The target is ScdA, an iron-sulfur cluster repair protein from Staphylococcus epidermidis: MITKEDIVADVVTDYPKSADIFRNAGIDFCCGGQESIASAVNHKPNIDLNSLLNKLNHIDNTEGNSTINPKFLNVESLIQYIQSAYHETLKEEFKNLTPYMTKLAKVHGPSHPYLLKLQDLYREFRDSMLDHIRKEDEEDFPKLIQYSQGQDVQNIKIILEDLINDHEDTGQLLNVMNQLTSDYQTPEEACGTWKLVYQRLQNIERQTHQHVHLENHVLFKKVS

The starting design is a minibinder of 65 residues: NRARLEARLRRKIRVMQILAEIGSPDFDAMAEDLIRLFRRQPVLRPYAGAVEREARELREAIARM

A model of the two together, with the target as the first chain:
Amino acid sequence: MITKEDIVADVVTDYPKSADIFRNAGIDFCCGGQESIASAVNHKPNIDLNSLLNKLNHIDNTEGNSTINPKFLNVESLIQYIQSAYHETLKEEFKNLTPYMTKLAKVHGPSHPYLLKLQDLYREFRDSMLDHIRKEDEEDFPKLIQYSQGQDVQNIKIILEDLINDHEDTGQLLNVMNQLTSDYQTPEEACGTWKLVYQRLQNIERQTHQHVHLENHVLFKKVS
Amino acid sequence: NRARLEARLRRKIRVMQILAEIGSPDFDAMAEDLIRLFRRQPVLRPYAGAVEREARELREAIARM
């Protein structure tokens, strides 16, 4: 039973489906989340604590009963899971979504100038995430694996701090994109392309929050 | 390394500017985060005053909207 004293990030580690509940409540579980549910709700004047706890305690946890929670994977296996589930899928999504983002800004930007700002933010997010993922895959994750095997990696704390800072910057970009679009709400007259882009950006936001949580609160704990 | 730091700063300044433009309640927190970054990095510390001035100018511009 989840209580108000439980730590937000730990709840998401144990019950991954809780991530959407916290995200919909505006509660940070990925870059932050080291606080109790009670503390997090206290910072959110429009959230009813009892309603939130009720939603958390009614999560259907039977999905994929044979599926192992990633928290039980060793460092190397967890890294391979992250790369397959998040890094490769995000790279592919950027390839597929970028033309639609460009089309949205071109067609509707003149009459909705904030869409030009959204396109700029999308490009910043894409480019920073691709560089971050490359750095993790080619440089930092191999060192985390070496460290987990008992090898002397002198700068492990600096590596983790730098990655956490990248995650915080990523969260800031996602937050401003969310606010700019009013939580990805299309205007009533929006065309199909507009709705498609917002839907896929919102999915990228959801996936990136879970991706960052898994690294910050599961992977990095295994190597610190 | 300098290129990554410069890109990171450019992104943070852009985020701060957009938060100001939309009147977001998150502007002050973002500005403080950016100022803290400049003060903690030795190579950036000499420029922290300039960032503080820009944040103040943006806040004043928002107040006039």

The site is helical. Target residues L121, L173, V176 and L180 form a hydrophobic patch, bordered by K117, the amides Q172, N175 and Q179, and many acids, including E124, D131, D166 and D169. The binder lays helix 1 along this surface, while a loop and helix 2 meet the amides. All structures and binding effects here are computed, with nothing measured. Each candidate is made from the best design so far, called the parent.

Candidate 1 has Q to R at position 17 and I to T at position 18. In helix 1, Q17 has no lasting partner, while I18 rests against target L121 and V176. Relative to the parent, predicted binding improves. T18 keeps the V176 contact, R17 stays free, and binder R8 and R11 gain salt bridges. A smaller residue at 18 may let the helix settle closer, though the two edits cannot be separated. Both are carried forward.

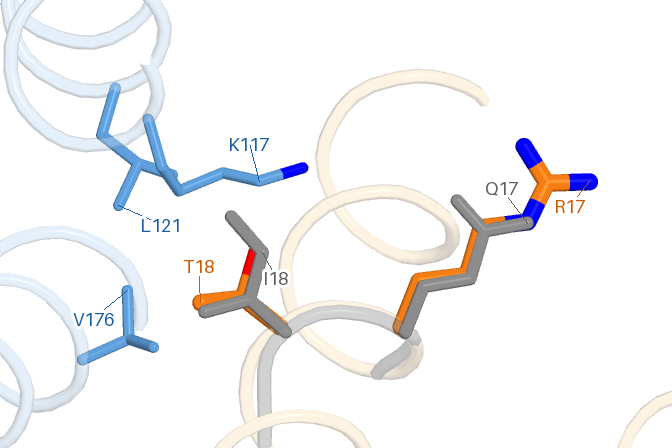
I to T at 18 and Q to R at 17, with old side chains gray, new ones orange, and target K117, L121 and V176 blue. Each close-up shows one of several predicted models, with close polar atoms joined by dashes; some don't hold up in repeat predictions, and the text doesn't count them.

Candidate 2 changes S to T at position 24, D to Y at 26 and D to S at 33. Loop residue S24 hydrogen-bonds to target Q179; in helix 2, D26 bonds to N175 and Q179, and D33 has no steady partner. The predicted outcome is a large decline. The binder shifts, placing T24 on target V176 and Y26 on D169 and Q172, perhaps because the bonds to Q179 help fix its position.

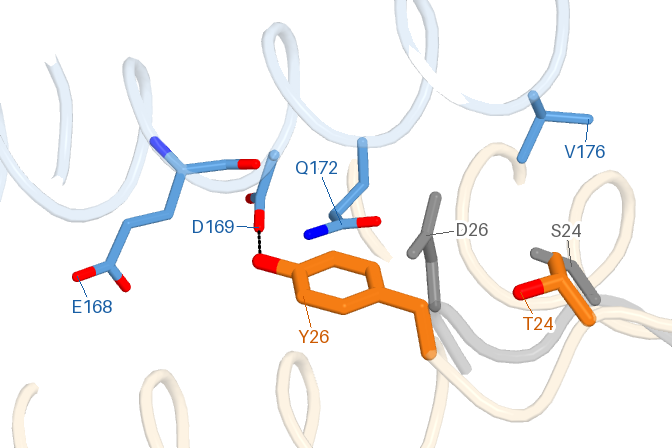
D to Y at 26 and S to T at 24 near target E168, D169, Q172 and V176, with the old binder overlaid on the new pose.

Candidate 3 edits only the unengaged aspartate, D to Q at position 33. This leaves the modelled hold on the target slightly tighter. Q33 hydrogen-bonds to target E168 and Q172, and a longer, neutral amide probably suits this acidic neighborhood better than a carboxylate. This candidate becomes the parent.

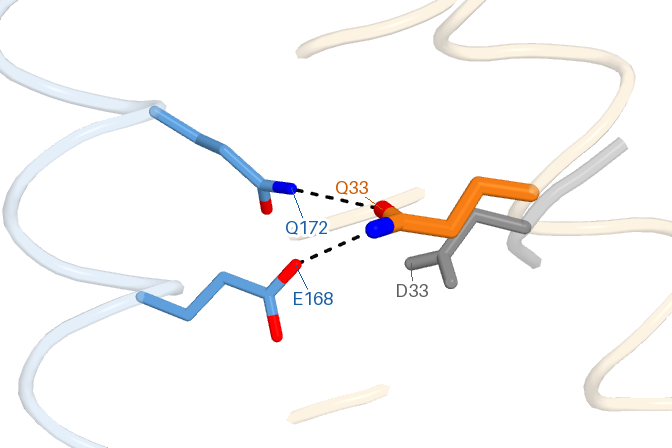
D to Q at 33, with target E168 and Q172.

Candidate 4 has D to S at position 26, where the aspartate bridges target N175 and Q179. The mutant should bind less avidly than the parent. Serine reaches only Q179, so the missing bond to N175 is the likely cost.

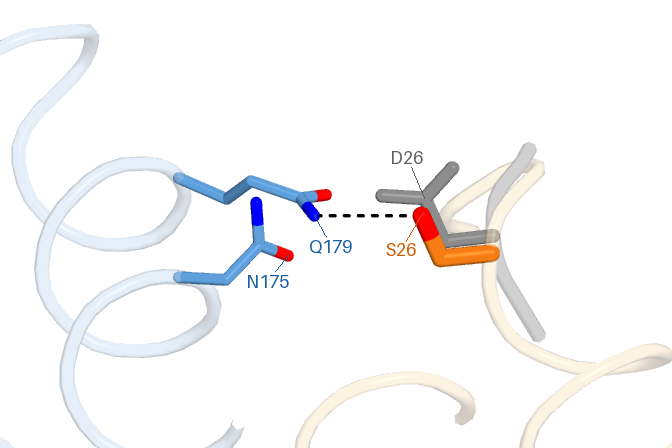
D to S at 26, with target N175 and Q179.

Candidate 5 has R to H at position 11 and V to W at 15. Binder R11 lies against target S128 and pairs with E124 and D169; V15 touches Q172, L173 and V176. Predicted binding deteriorates. H11 hydrogen-bonds to E124 but forms neither salt bridge, while W15 extends to E124 and D169. Lost charge or excess bulk may outweigh the added contact.

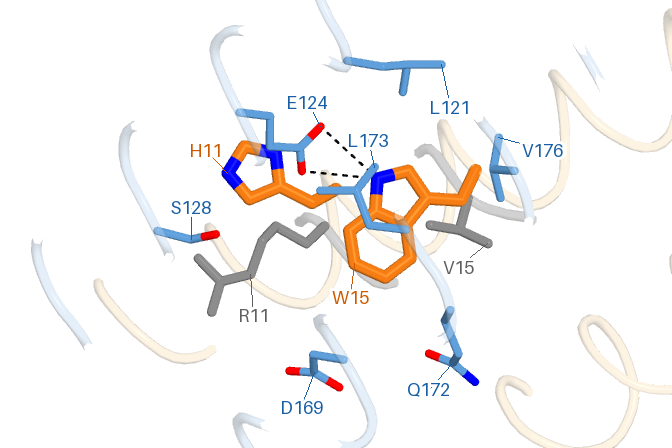
V to W at 15 and R to H at 11, with target E124, D169, Q172, L173 and V176.

Candidate 6 changes R to E at position 8, R to A at 11 and L to W at 19. Binder R8 pairs with target D162, D166 and D169, R11 pairs with E124 and D169, and L19 touches V176. The computed result is a steep decline. No reliable placement emerges, so contacts cannot explain it, but trading two positive charges for a negative one plausibly disfavors this acidic surface.

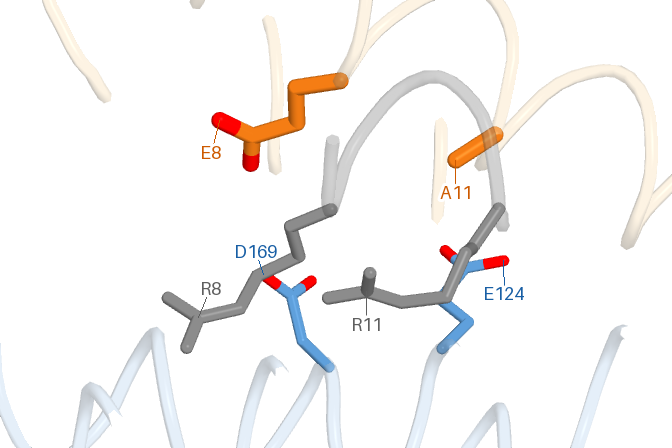
R to E at 8 and R to A at 11 near target E124 and D169, with the old binder overlaid on the new pose.

Candidate 7 has S to Y at position 24 and Q to K at 33, whose parent residues bond to target Q179 and to E168 and Q172, respectively. The edits leave the predicted hold far looser. In an altered pose, Y24 meets target Q172 and V176, and K33 only grazes E168. The ring may be too large for the serine's place.

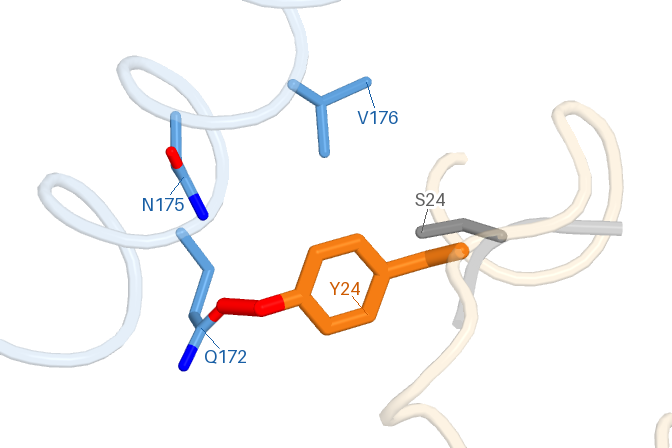
S to Y at 24 near target Q172, N175 and V176, with the old binder overlaid on the new pose.

Candidate 8 replaces the same hydrogen-bonding pair, with S to L at position 24 and Q to R at 33. This mutant should bind far less avidly. The binder moves again, with L24 on target V176 and R33 paired with D169. Each replacement of S24 accompanies a changed pose, suggesting that serine anchors the loop, although none is tested alone.

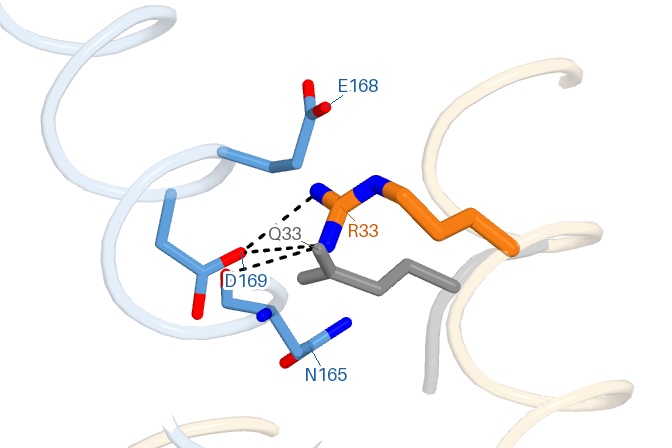
Q to R at 33 near target N165, E168 and D169, with the old binder overlaid on the new pose.

Candidate 9 has R to K at position 14 and M to Y at 30. Binder R14 touches target L121 and pairs with E124; M30 rests on Q172. Predicted binding is essentially unchanged, and the parent stays. K14 keeps both partners and adds D120, Y30 still meets Q172, and binder R8 loses its bridge to D169. The replacements seem to do much the same jobs as the originals.

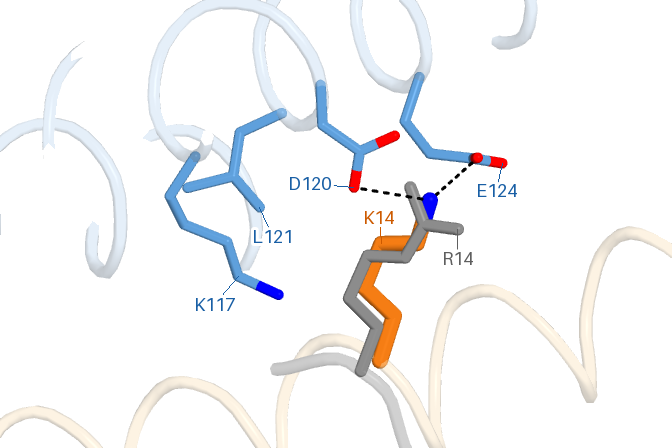
R to K at 14, with target D120, L121 and E124.

Candidate 10 changes R to W at position 4, R to Y at 8 and Q to R at 33. Together, R4 and R8 engage target D131, D162, D166 and D169, while Q33 bonds to E168 and Q172. The expected outcome is a large decline. The binder cannot be placed with confidence, possibly because neutral rings cannot replace the salt bridges.

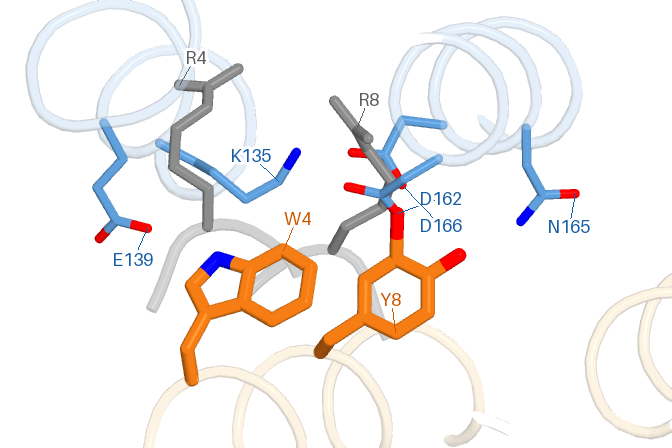
R to W at 4 and R to Y at 8 near target K135, D162 and D166, with the old binder overlaid on the new pose.

Candidate 11 has R to Q at position 4 and D to L at 26. Binder R4 pairs with target D131, D162 and D166, and D26 bonds to N175 and Q179. The modelled hold becomes much looser. Q4 scarcely reaches the target, and L26 touches both amides without hydrogen-bonding. Losing polar anchors at both ends of the interface is the likely cause.

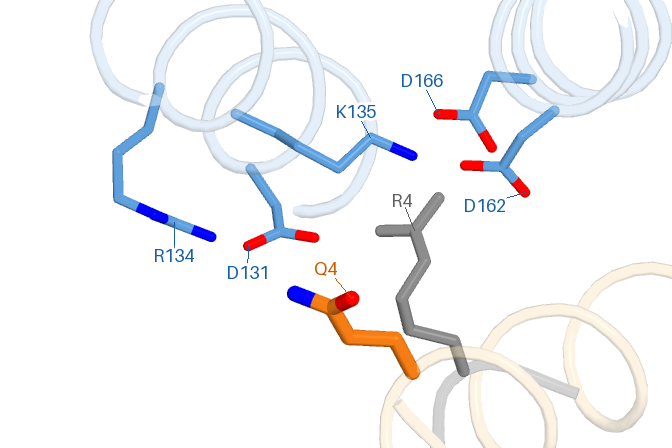
R to Q at 4, with target D131, K135, D162 and D166.

Candidate 12 has R to Y at position 11, the partner of target E124 and D169, and I to Q at 22, which leans on Q179. The mutant should bind much less avidly. There is no dependable pose to interpret, but the result fits the other losses seen when position 11 gives up its charge.

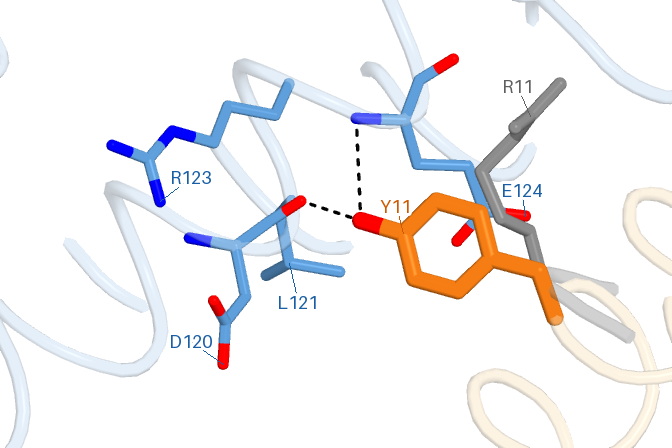
R to Y at 11 near target D120, L121, R123 and E124, with the old binder overlaid on the new pose.

Candidate 13 has T to F at position 18, where threonine now contacts target K117 and V176. Predicted binding deteriorates sharply. F18 lies on L121 instead, and binder K12 loses its hydrogen bond to target Q172. This single edit suggests that a large ring here disturbs the seating of helix 1.

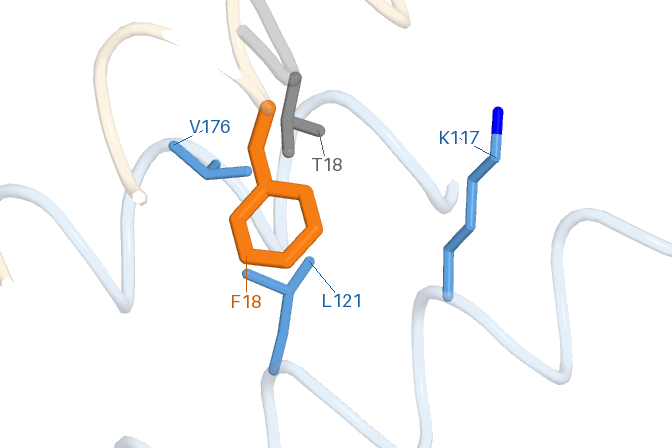
T to F at 18, with target K117, L121 and V176.

Candidate 14 changes R to L at position 14, V to A at 15 and F to A at 38. Binder R14 contacts target L121 and E124, V15 contacts Q172, L173 and V176, and F38 in helix 2 has no steady target partner. The predicted outcome is an improvement. L14 lies across D120, L121 and E124, while A15 just brushes V176. Binder R10 takes up the E124 salt bridge, and T18 reaches target L180. Less bulk may allow a closer fit, though no single edit can be credited. All three are carried forward.

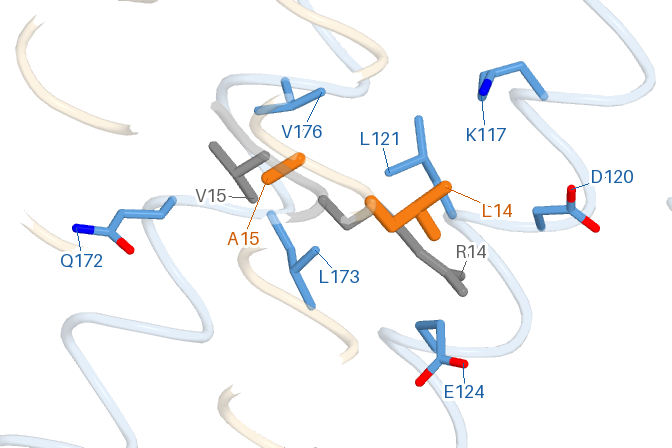
R to L at 14 and V to A at 15, with target D120, L121, E124 and V176.

Candidate 15 has R to T at position 4, A to V at 15 and T to L at 18. In the parent, R4 pairs with target D131 and D166, A15 brushes V176, and T18 touches K117, V176 and L180. The edits leave the predicted hold looser. T4 forms no salt bridges, V15 meets Q172 and L173, and L18 trades V176 and L180 for L121. Lost charge and restored bulk could both contribute.

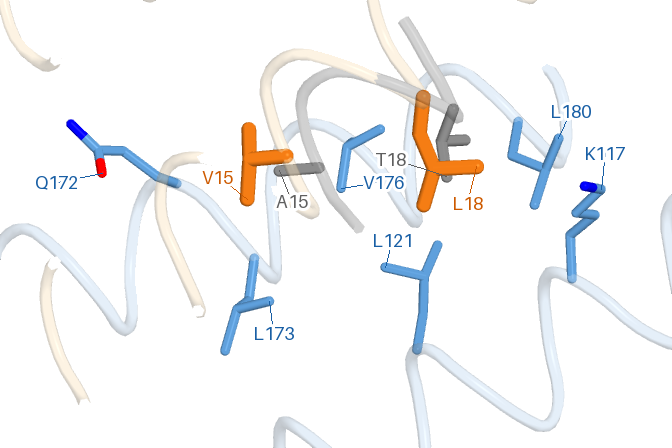
T to L at 18 and A to V at 15, with target K117, L121, Q172, L173, V176 and L180.

The best design is candidate 14, predicted to bind far better than the start, with a confidently modelled interface. It carries L14, A15, R17, T18, Q33 and A38: NRARLEARLRRKILAMRTLAEIGSPDFDAMAEQLIRLARRQPVLRPYAGAVEREARELREAIARM

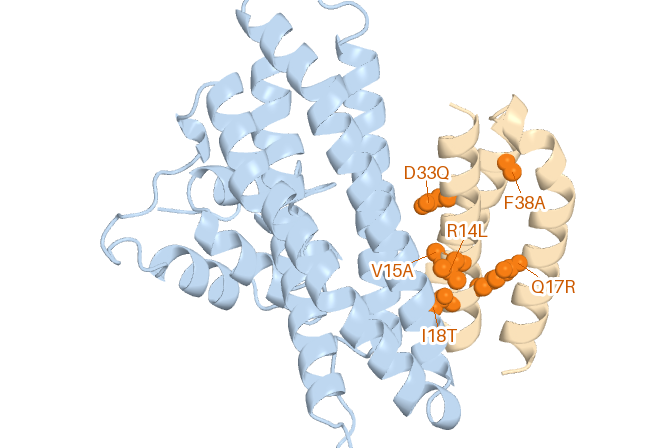
The final complex, with the target pale blue, the binder pale orange, and side chains that differ from the start as orange spheres.

The predictions favor a binder whose first helix presents positive charge to the target's acids: arginines at 4, 8 and 11, supported by R10 and K12. Toward the hydrophobic patch they favor small residues, alanine at 15 and threonine at 18, flanked by L14, L19 and I22. The target's amides are best met by hydrogen-bonding side chains, with serine at 24, aspartate at 26 and glutamine at 33, while position 30 appears to accept methionine or tyrosine. The evidence is most direct at 18, 26 and 33, each edited alone; the rest is inferred from combined edits and contacts. The predictions disfavor removing the arginines at 4, 8 and 11, adding bulk at 15, 18 or 24, and giving up the hydrogen bonds to target N175 and Q179.